An arginine on one of the target's helices reaches out to the tip of the binder's third helix and hydrogen-bonds to its backbone. The target is an S1 motif domain-containing protein from Bdelloidea, possibly just one domain of it, and the binder is a three-helix miniprotein of 67 residues. Every structure and binding change here is computed, not measured.

Target: MTTSTIDSSVQKQLVVPGKILTDDTSNFMRGHGTYVDSTKSHLKASVAGVVNKVDRLLCVEPVENTRYLGEVGHVVIGRVLKVDQSRWIVDIQSRLDAYLPLASVNLPGGENRRRIEDDERNMRQYLKEGDLFSAEIQQMYQDGTLALQTRNLRYGKLGEGILVHVRSSLVKRTKNHFHSLPCGASVIRGCNGAIWICPPISTSSSDNNIVDTGGYVKNIESVSIDVRKTIVRLSNCIQILNQLGLPIYDTSIMDIYDISQEYEIDELIQPKIIQILSKNLQQQKEIINGGGGEGGGNKQDLYSHDMQEE

Starting binder: SQIEELMEEMKEIYQEEFPNKVDYDELFKKFEDYVEDNKDLSPEQYLILLVSLFFNYFLLKFPFFYR

Computed backbone of the complex, before any changes:
Amino acid sequence: MTTSTIDSSVQKQLVVPGKILTDDTSNFMRGHGTYVDSTKSHLKASVAGVVNKVDRLLCVEPVENTRYLGEVGHVVIGRVLKVDQSRWIVDIQSRLDAYLPLASVNLPGGENRRRIEDDERNMRQYLKEGDLFSAEIQQMYQDGTLALQTRNLRYGKLGEGILVHVRSSLVKRTKNHFHSLPCGASVIRGCNGAIWICPPISTSSSDNNIVDTGGYVKNIESVSIDVRKTIVRLSNCIQILNQLGLPIYDTSIMDIYDISQEYEIDELIQPKIIQILSKNLQQQKEIINGGGGEGGGNKQDLYSHDMQEE
Amino acid sequence: SQIEELMEEMKEIYQEEFPNKVDYDELFKKFEDYVEDNKDLSPEQYLILLVSLFFNYFLLKFPFFYR
């Protein structure tokens, strides 16, 4: 039995999402990681992390707190913060908020239609506050503000799935960030460190619907327990790569996923198990690279694309 | 300890939002077993472990929701 008398109160306070940080919203300003609930009576944590108070500014800093700098052409996953007059204000974990202009999306209908004021009033029908979507960075302005676009049909509103946050520097930049993994799940690797894991995209639902709608109509299907287990295991495996500081791409995700099968899904969150898996990955790599007879010190992976990106 | 406070706060917060959806005795027993197996972690690492265990548990027990 532990005593709570020394828990104190000290300067560093850990919180879970939903914790009320203060009842006195008039004396404190909202910072990152906090929100005011709909009654405007409480300032609450929106993420797990450490409370940081500077004067009257309250923030909750996640345990891994790095802001994404952004580059034109990066695939990112964003969450709508606000619907403005002709654009969505979006969080992509960048230093400044990002924007998705209405002109930069494909509207339903898929045809050459003029933008009208009714489109601006109906923006919430396409994306509303809290929605997740995939996009590409189209432009960076001088102040660091990022403009997004979703004109490619593979971008758009995300349906059912799990969002995993990792260090953006670990997301390996490759030609393709949209994966159908052999384990039976689909993954989108956002360069901003947001990784989306979802059930496999149904090929029977017809590419014509995606082309005609511009990718903003989602299909929702019942998801079996087996698919859910796959998705959660992938989520834990991606977090293992993040904690180990390893590059995150389709091959590394499948490598850690395959060796993780020795363990129950929730065991994979334990640091002890993560260290065992780190050693197993290293042994697997040594067997592949050190298999008999090569001897010369040459390595086939020296020609991989990741050498040219980093 | 601060971790025991977090466990009770999590129960208070999420029981209201997800009433009768989570077996907290099972969850916290498993968390305590993991703490025993993973000693000498920082408080931040224990926070991550607790929150991760909860969301793993919830996602496996119940059909869909967004993170």

That arginine is Arg228. The binder's third helix runs from the target's Leu14 and Val16, past Ile269, to Val232 and Arg228. Its first helix lies along the target loop from Leu14 to Lys19, and its second meets Asp266 and Gln270. Each step applies a few swaps to the template, the best design so far, and is judged against it.

## Step 1: Around the tip of helix 3

Leu59Phe/Phe64Lys is predicted to strengthen binding and becomes the template. The binder's Leu59 sat against the target's Ile162 and Val232. Phenylalanine keeps both and adds Gly161, Ile231 and the side of Arg228, though the backbone hydrogen bond to that arginine goes. Lys64 gives up packing on the target's Glu160 and only grazes Ile220. A better-filled hydrophobic pocket is the likely explanation, but the swaps are not separated.

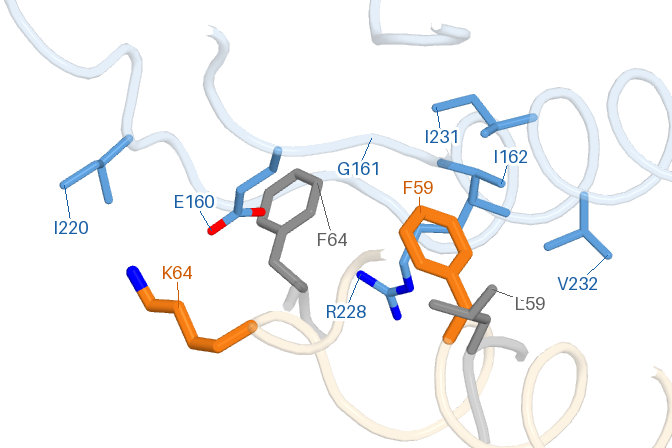
Leu59Phe/Phe64Lys near the target's Glu160, Ile162, Arg228 and Val232, with old side chains gray, new ones orange and target residues blue. These views use one predicted model apiece and draw its polar contacts as dashes; only those that persist from model to model count as bonds in the text.

## Step 2: Helix tip and tail

Leu60Ile/Arg67Phe leaves computed binding about level, so the template stays. Ile60 keeps the target's Lys229 and Val232 and trades packing on Arg228 for Ile225, much as expected of an isomer. The binder's terminal Phe67 touches the target's Ile162 while preserving a backbone hydrogen bond with Leu163.

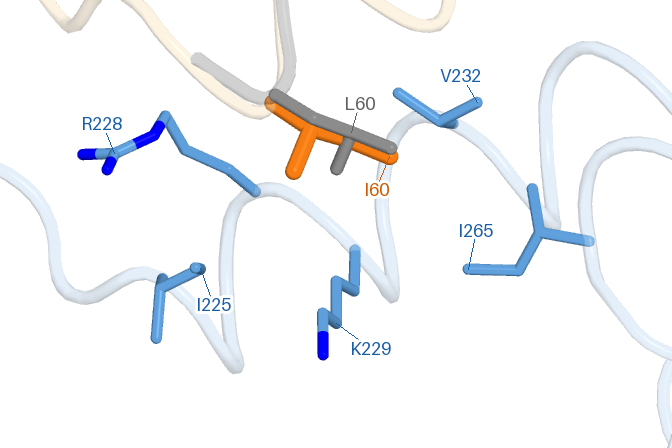
Leu60Ile among the target's Ile225, Arg228, Lys229 and Val232.

## Step 3: Late in helix 3

Phe55Arg/Leu60Ile/Pro63Gly comes out ahead in the prediction, and all three carry forward. The binder's Phe55 rested on the target's Pro17. Arginine instead lies against Ile162 and hydrogen-bonds to Asn236, using both its greasy stem and its polar tip. Ile60 again reaches the target's Ile225, and Gly63, like the proline, makes little contact. Since Ile60 was part of a level result before, Arg55 is the more plausible contributor.

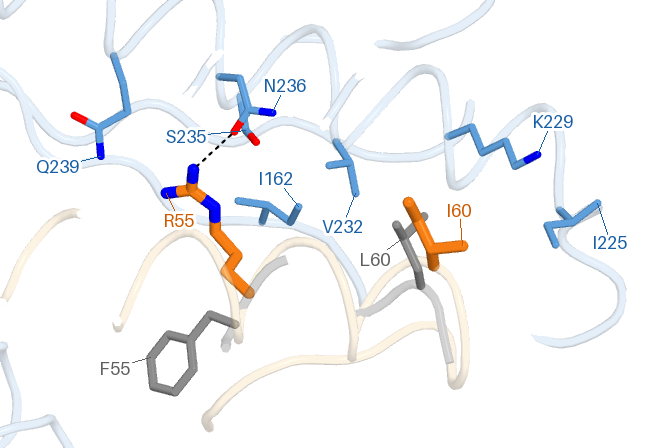
Phe55Arg and Leu60Ile beside the target's Ile162, Ile225, Val232 and Asn236.

## Step 4: Moving charges

With Glu9Ala/Leu47Asp/Ser52Lys, computed binding goes down and the binder shifts position. Ala9 cannot keep the salt bridge to the target's Lys19. Asp47 holds the target's Leu14 but loses Ala48 and Gly49, while Lys52 adds Gln239 to its contact with Ile269. A short, charged side chain on a nonpolar patch is probably costly, as may be the lost salt bridge.

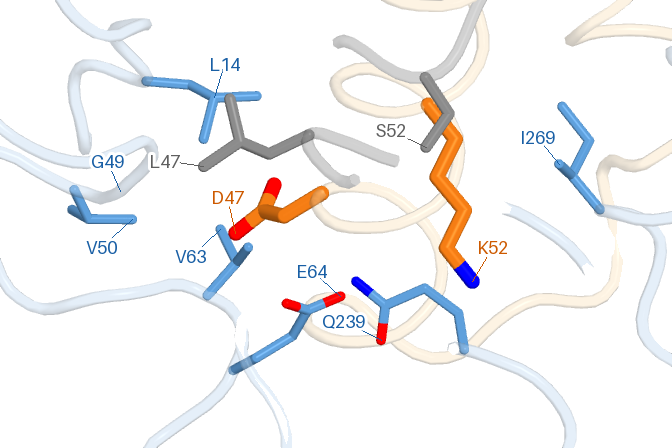
Leu47Asp and Ser52Lys with the target's Leu14, Gly49, Gln239 and Ile269.

## Step 5: Along helix 3

The calculation sees little difference with Glu44Tyr/Asn56Val/Ile60Val, which is set aside. Tyr44 exchanges a salt bridge to the target's Lys12 for packing on Leu14 and Pro62. Val56 likewise replaces a hydrogen bond to the target's Asp266 with packing there and on Ile265. Val60 keeps the isoleucine's partners. Polar losses and nonpolar gains may simply cancel.

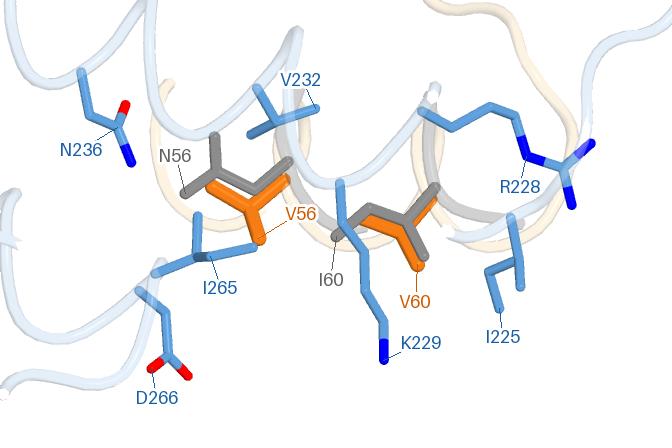
Asn56Val and Ile60Val against the target's Ile225, Val232, Ile265 and Asp266.

## Step 6: The face of helix 1

Leu6Phe/Glu9Arg ranks lower in the prediction. The binder's Leu6 touched the target's Leu14 and Val15, and its Glu9 paired with Lys19. Neither replacement finds a lasting partner. Putting a positive charge where an acid faced a lysine plausibly pushes this helix away, and the bulkier ring may contribute.

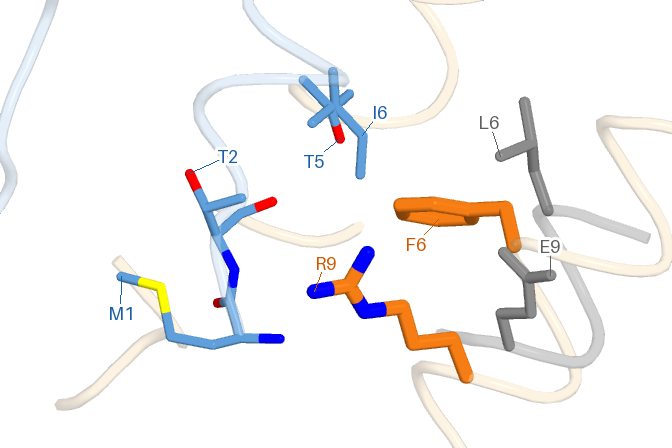
Leu6Phe/Glu9Arg, with the old binder laid onto the new pose and the target's Met1, Thr2, Thr5 and Ile6 drawn.

## Step 7: Both ends of helix 3

Leu47Tyr/Phe62Gln is disfavored by the calculation. Tyr47 looks well connected, hydrogen-bonding to the backbone of the target's Val15 and Val16. However, the binder's Gln2 loses the target's Leu14 and its Leu6 loses Val15, suggesting that the ring displaces helix 1. Gln62 forfeits only a faint touch on the target's Arg228.

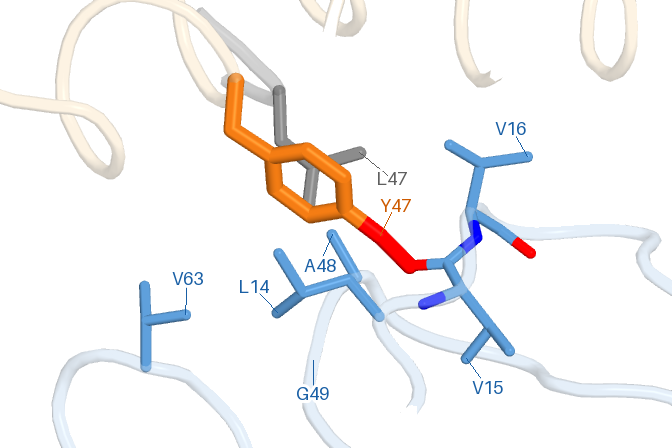
Leu47Tyr by the target's Leu14, Val15, Val16 and Ala48.

## Step 8: Positions 56 and 63

Asn56Met/Gly63Glu is predicted to weaken binding. Met56 spreads over the target's Ile265 and Ile269 but drops the hydrogen bond to Asp266. Glu63 gains a salt bridge with the target's Arg228 and hydrogen bonds to Ser222 and Val223. The contacts do not readily explain the decline; losing glycine's backbone freedom just after the helix is one possibility.

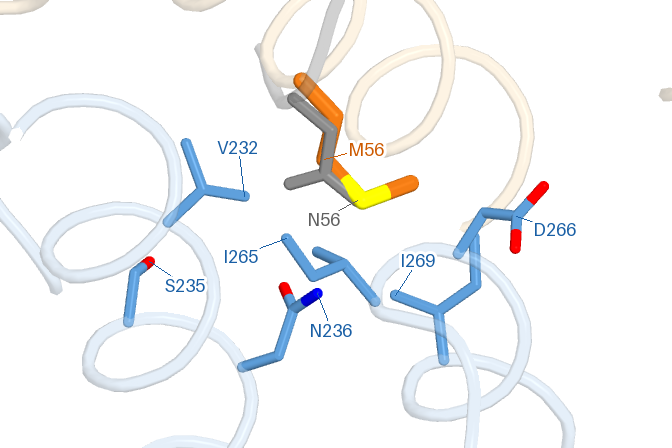
Asn56Met amid the target's Val232, Ile265, Asp266 and Ile269.

## Step 9: Either side of the second turn

Computed binding falls steeply with Asn38Leu/Leu47Phe. The binder's Asn38 hydrogen-bonded to the target's Gln270 and the backbone of Lys272, which leucine's side chain cannot do. Phe47 makes no stable contact where leucine covered the target's Leu14, Ala48 and Gly49, and helix 1 again loses contacts. Two anchors seem to go at once.

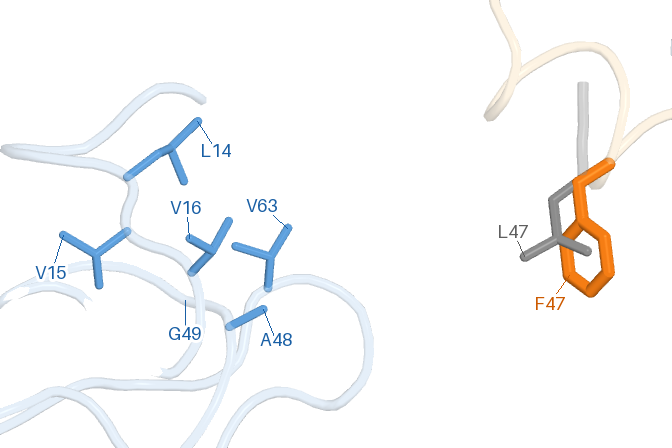
Leu47Phe with the target's Leu14, Val16, Ala48 and Gly49.

## Step 10: Positions 13, 43 and 55

Ile13Trp/Pro43Leu/Arg55Asp comes out behind in the prediction. Despite its size, Trp13 touches just the target's Gly18, as isoleucine did. Leu43 adds packing on the target's Leu14 and Val63. Asp55 loses the target's Ile162 and Asn236, probably because it is too short, which makes it the main suspect.

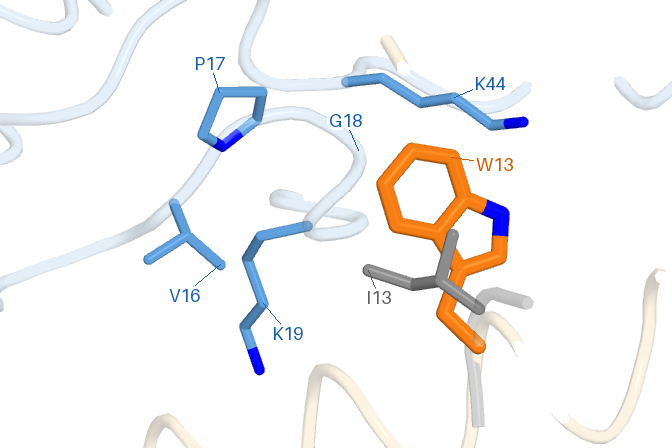
Ile13Trp near the target's Pro17, Gly18 and Lys19.

## Step 11: Two conservative swaps

Leu6Val/Phe62Tyr has no clear effect on predicted binding and is not kept. The smaller Val6 retains the target's Leu14 and releases Val15. Tyr62 loses what was only a glancing contact with the target's Arg228. Both positions appear to tolerate modest changes.

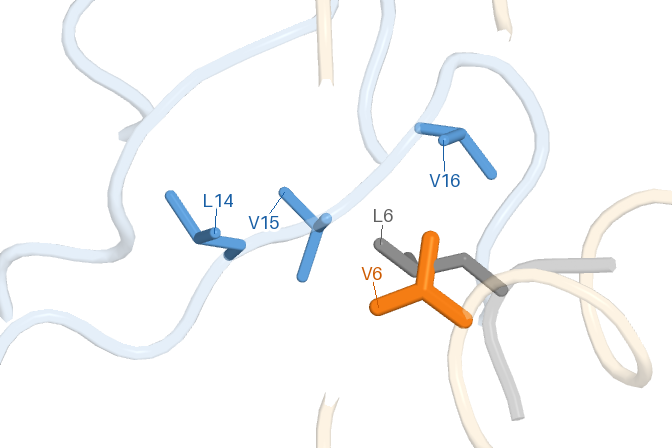
Leu6Val next to the target's Leu14, Val15 and Val16.

## Step 12: Three sites on helix 3

Leu47Tyr/Arg55Ser/Phe62Ala ranks far lower in the calculation. Tyr47 again bonds to the backbone of the target's Val15 while helix 1 loses contacts nearby. Ser55 and Ala62 have no persistent partners. The drop is larger than in step 7, which fits an added cost from losing Arg55's hold on the target's Ile162 and Asn236, although position 62 differs too.

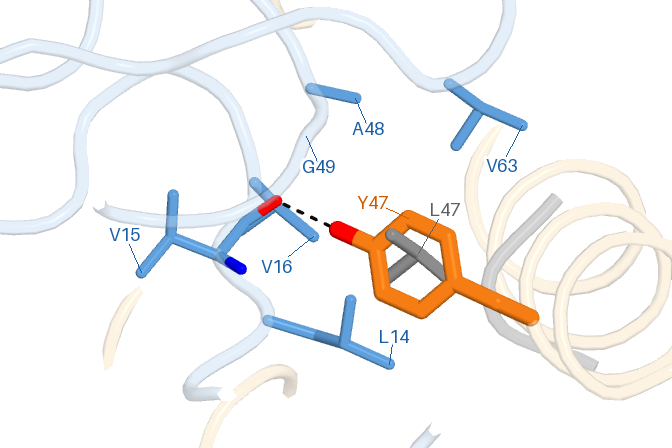
Leu47Tyr alongside the target's Leu14, Val15 and Ala48.

## Step 13: A ring and an acid

The calculation disfavors Leu47Trp/Arg55Asp. Trp47 reaches the target's Val16 and Val63 as well as Leu14 and Ala48, but the binder's Gln2 and Leu6 once more give up contacts. Asp55 again finds no partner. The extra packing apparently does not repay these losses.

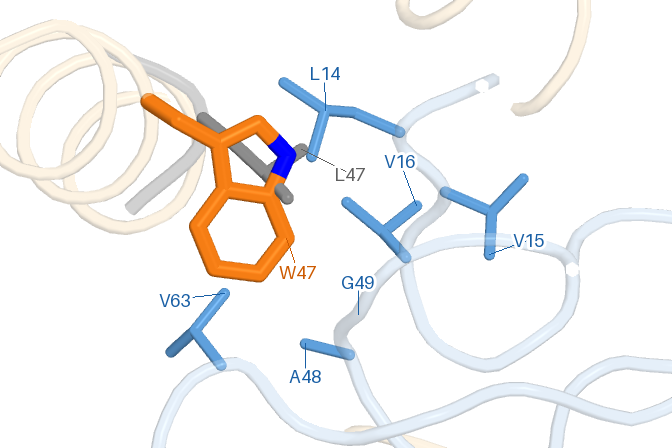
Leu47Trp among the target's Leu14, Val16, Ala48 and Val63.

## Step 14: Positions 37 and 55

Asp37Ala/Arg55Lys ranks about even in the prediction, leaving the template unchanged. Lys55 still lies on the target's Ile162 and hydrogen-bonds to Ser235 instead of Asn236, so another long, basic side chain seems able to do the job. Ala37 loses a salt bridge to the target's Lys272 at no evident cost.

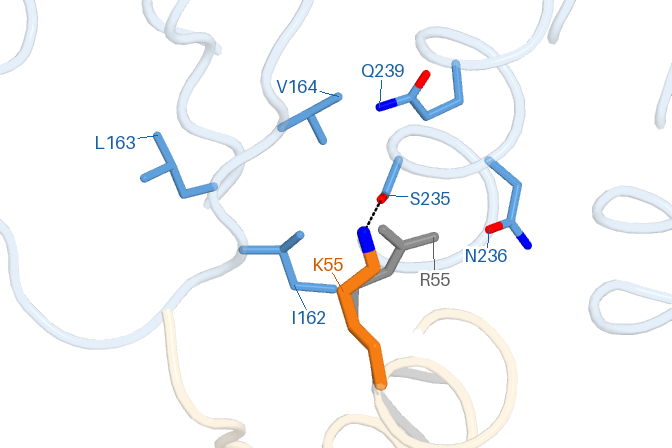
Arg55Lys with the target's Ile162, Ser235 and Asn236.

## Step 15: The tail

Computed binding goes up with Phe65Trp/Arg67Phe, the new template. The binder's Arg67 made backbone-mediated hydrogen bonds with the target's Arg79 and Gly159. Phe67 instead settles against Pro17, Gly18, Tyr35 and Ser46, a surface well suited to a flat ring. Trp65 merely brushes the target's Pro17 and Gly161. In step 2, Phe67 sat elsewhere and the result was level, so any benefit probably depends on how its neighbors arrange the tail.

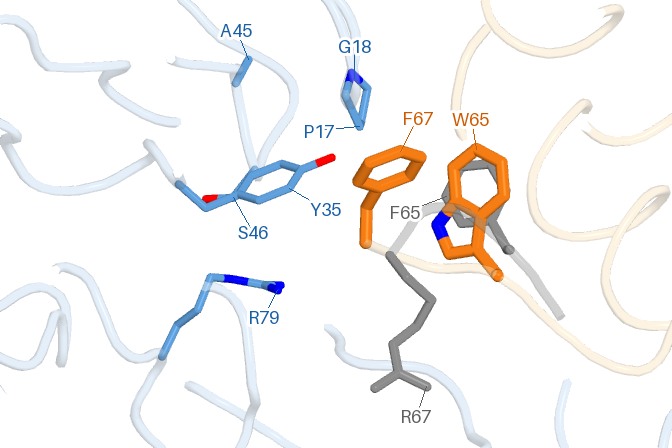
Phe65Trp/Arg67Phe by the target's Pro17, Gly18, Tyr35 and Ser46, with the old binder laid onto the new pose.

## Step 16: Helices 1 and 2

Ile13Val/Tyr34Trp/Asn38Arg lowers predicted binding. Val13 no longer reaches the target's Lys19. Trp34 packs where tyrosine did but lacks its hydrogen bond to the backbone of the target's Asp266. Arg38 keeps the target's Pro271 and loses the bonds to Gln270 and Lys272. As in step 9, this stretch seems to need precisely placed polar groups.

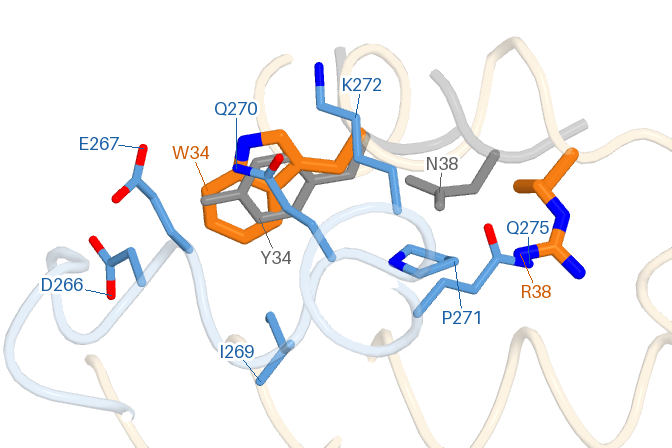
Tyr34Trp and Asn38Arg along the target's Asp266, Gln270, Pro271 and Lys272.

## Step 17: The start of helix 3

Glu44Tyr/Leu47Arg is favored by the calculation and is kept. Tyr44 gives up the salt bridge to the target's Lys12 and covers Leu14, Ala48 and Val63. Arg47 leaves Ala48 and Gly49 to lie along Leu14 and Val16. The binder's Gln2 lets go, but its Glu17 gains a hydrogen bond to the target's Tyr35 and a salt bridge with Lys44. Tyr44 brought no net gain in step 5, so the pair may work together, the ring taking over Ala48 while the flexible arginine moves aside.

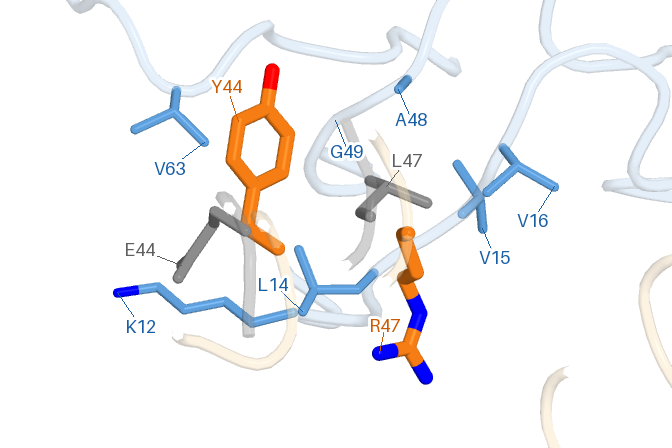
Glu44Tyr/Leu47Arg over the target's Leu14, Val16, Ala48 and Val63.

## What this target wants

The best design combines steps 1, 3, 15 and 17. It ranks far above the start in computed binding, with a confidently predicted interface.

Final binder: SQIEELMEEMKEIYQEEFPNKVDYDELFKKFEDYVEDNKDLSPYQYRILLVSLFRNYFFIKFGKWYF

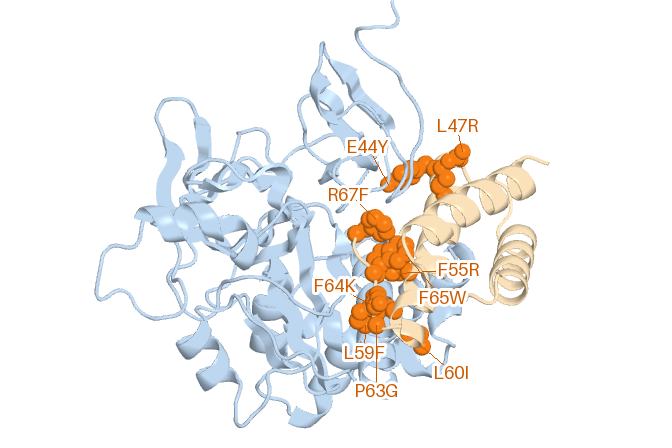
The final complex, with the target pale blue, the binder pale orange and side chains that differ from the start as orange spheres.

Because swaps came in groups, preferences at single positions are inferences. The predictions favor a hydrophobic end to helix 3: phenylalanine at binder position 59 between the target's Ile162, Ile231 and Val232, and an aliphatic residue at 60 whose backbone can meet Arg228. Position 55 suits arginine or lysine, long enough to cross the target's Ile162 and bond to Asn236 or Ser235. Aromatics at 65 and 67 are favored together, with the latter on the target's Pro17 and Tyr35.

On the target's Leu14 patch, the calculation prefers the binder's Tyr44 paired with Arg47. It also favors keeping the binder's Glu9 opposite the target's Lys19, and its Tyr34 and Asn38 along the stretch from Asp266 to Lys272.

The predictions argue against rings or aspartate at binder position 47, short side chains at 55, a positive charge at 9, and sacrificing Asn38's hydrogen bonds. They also warn against judging a swap by its own new contacts, since a larger side chain can gain partners while a neighboring helix loses them.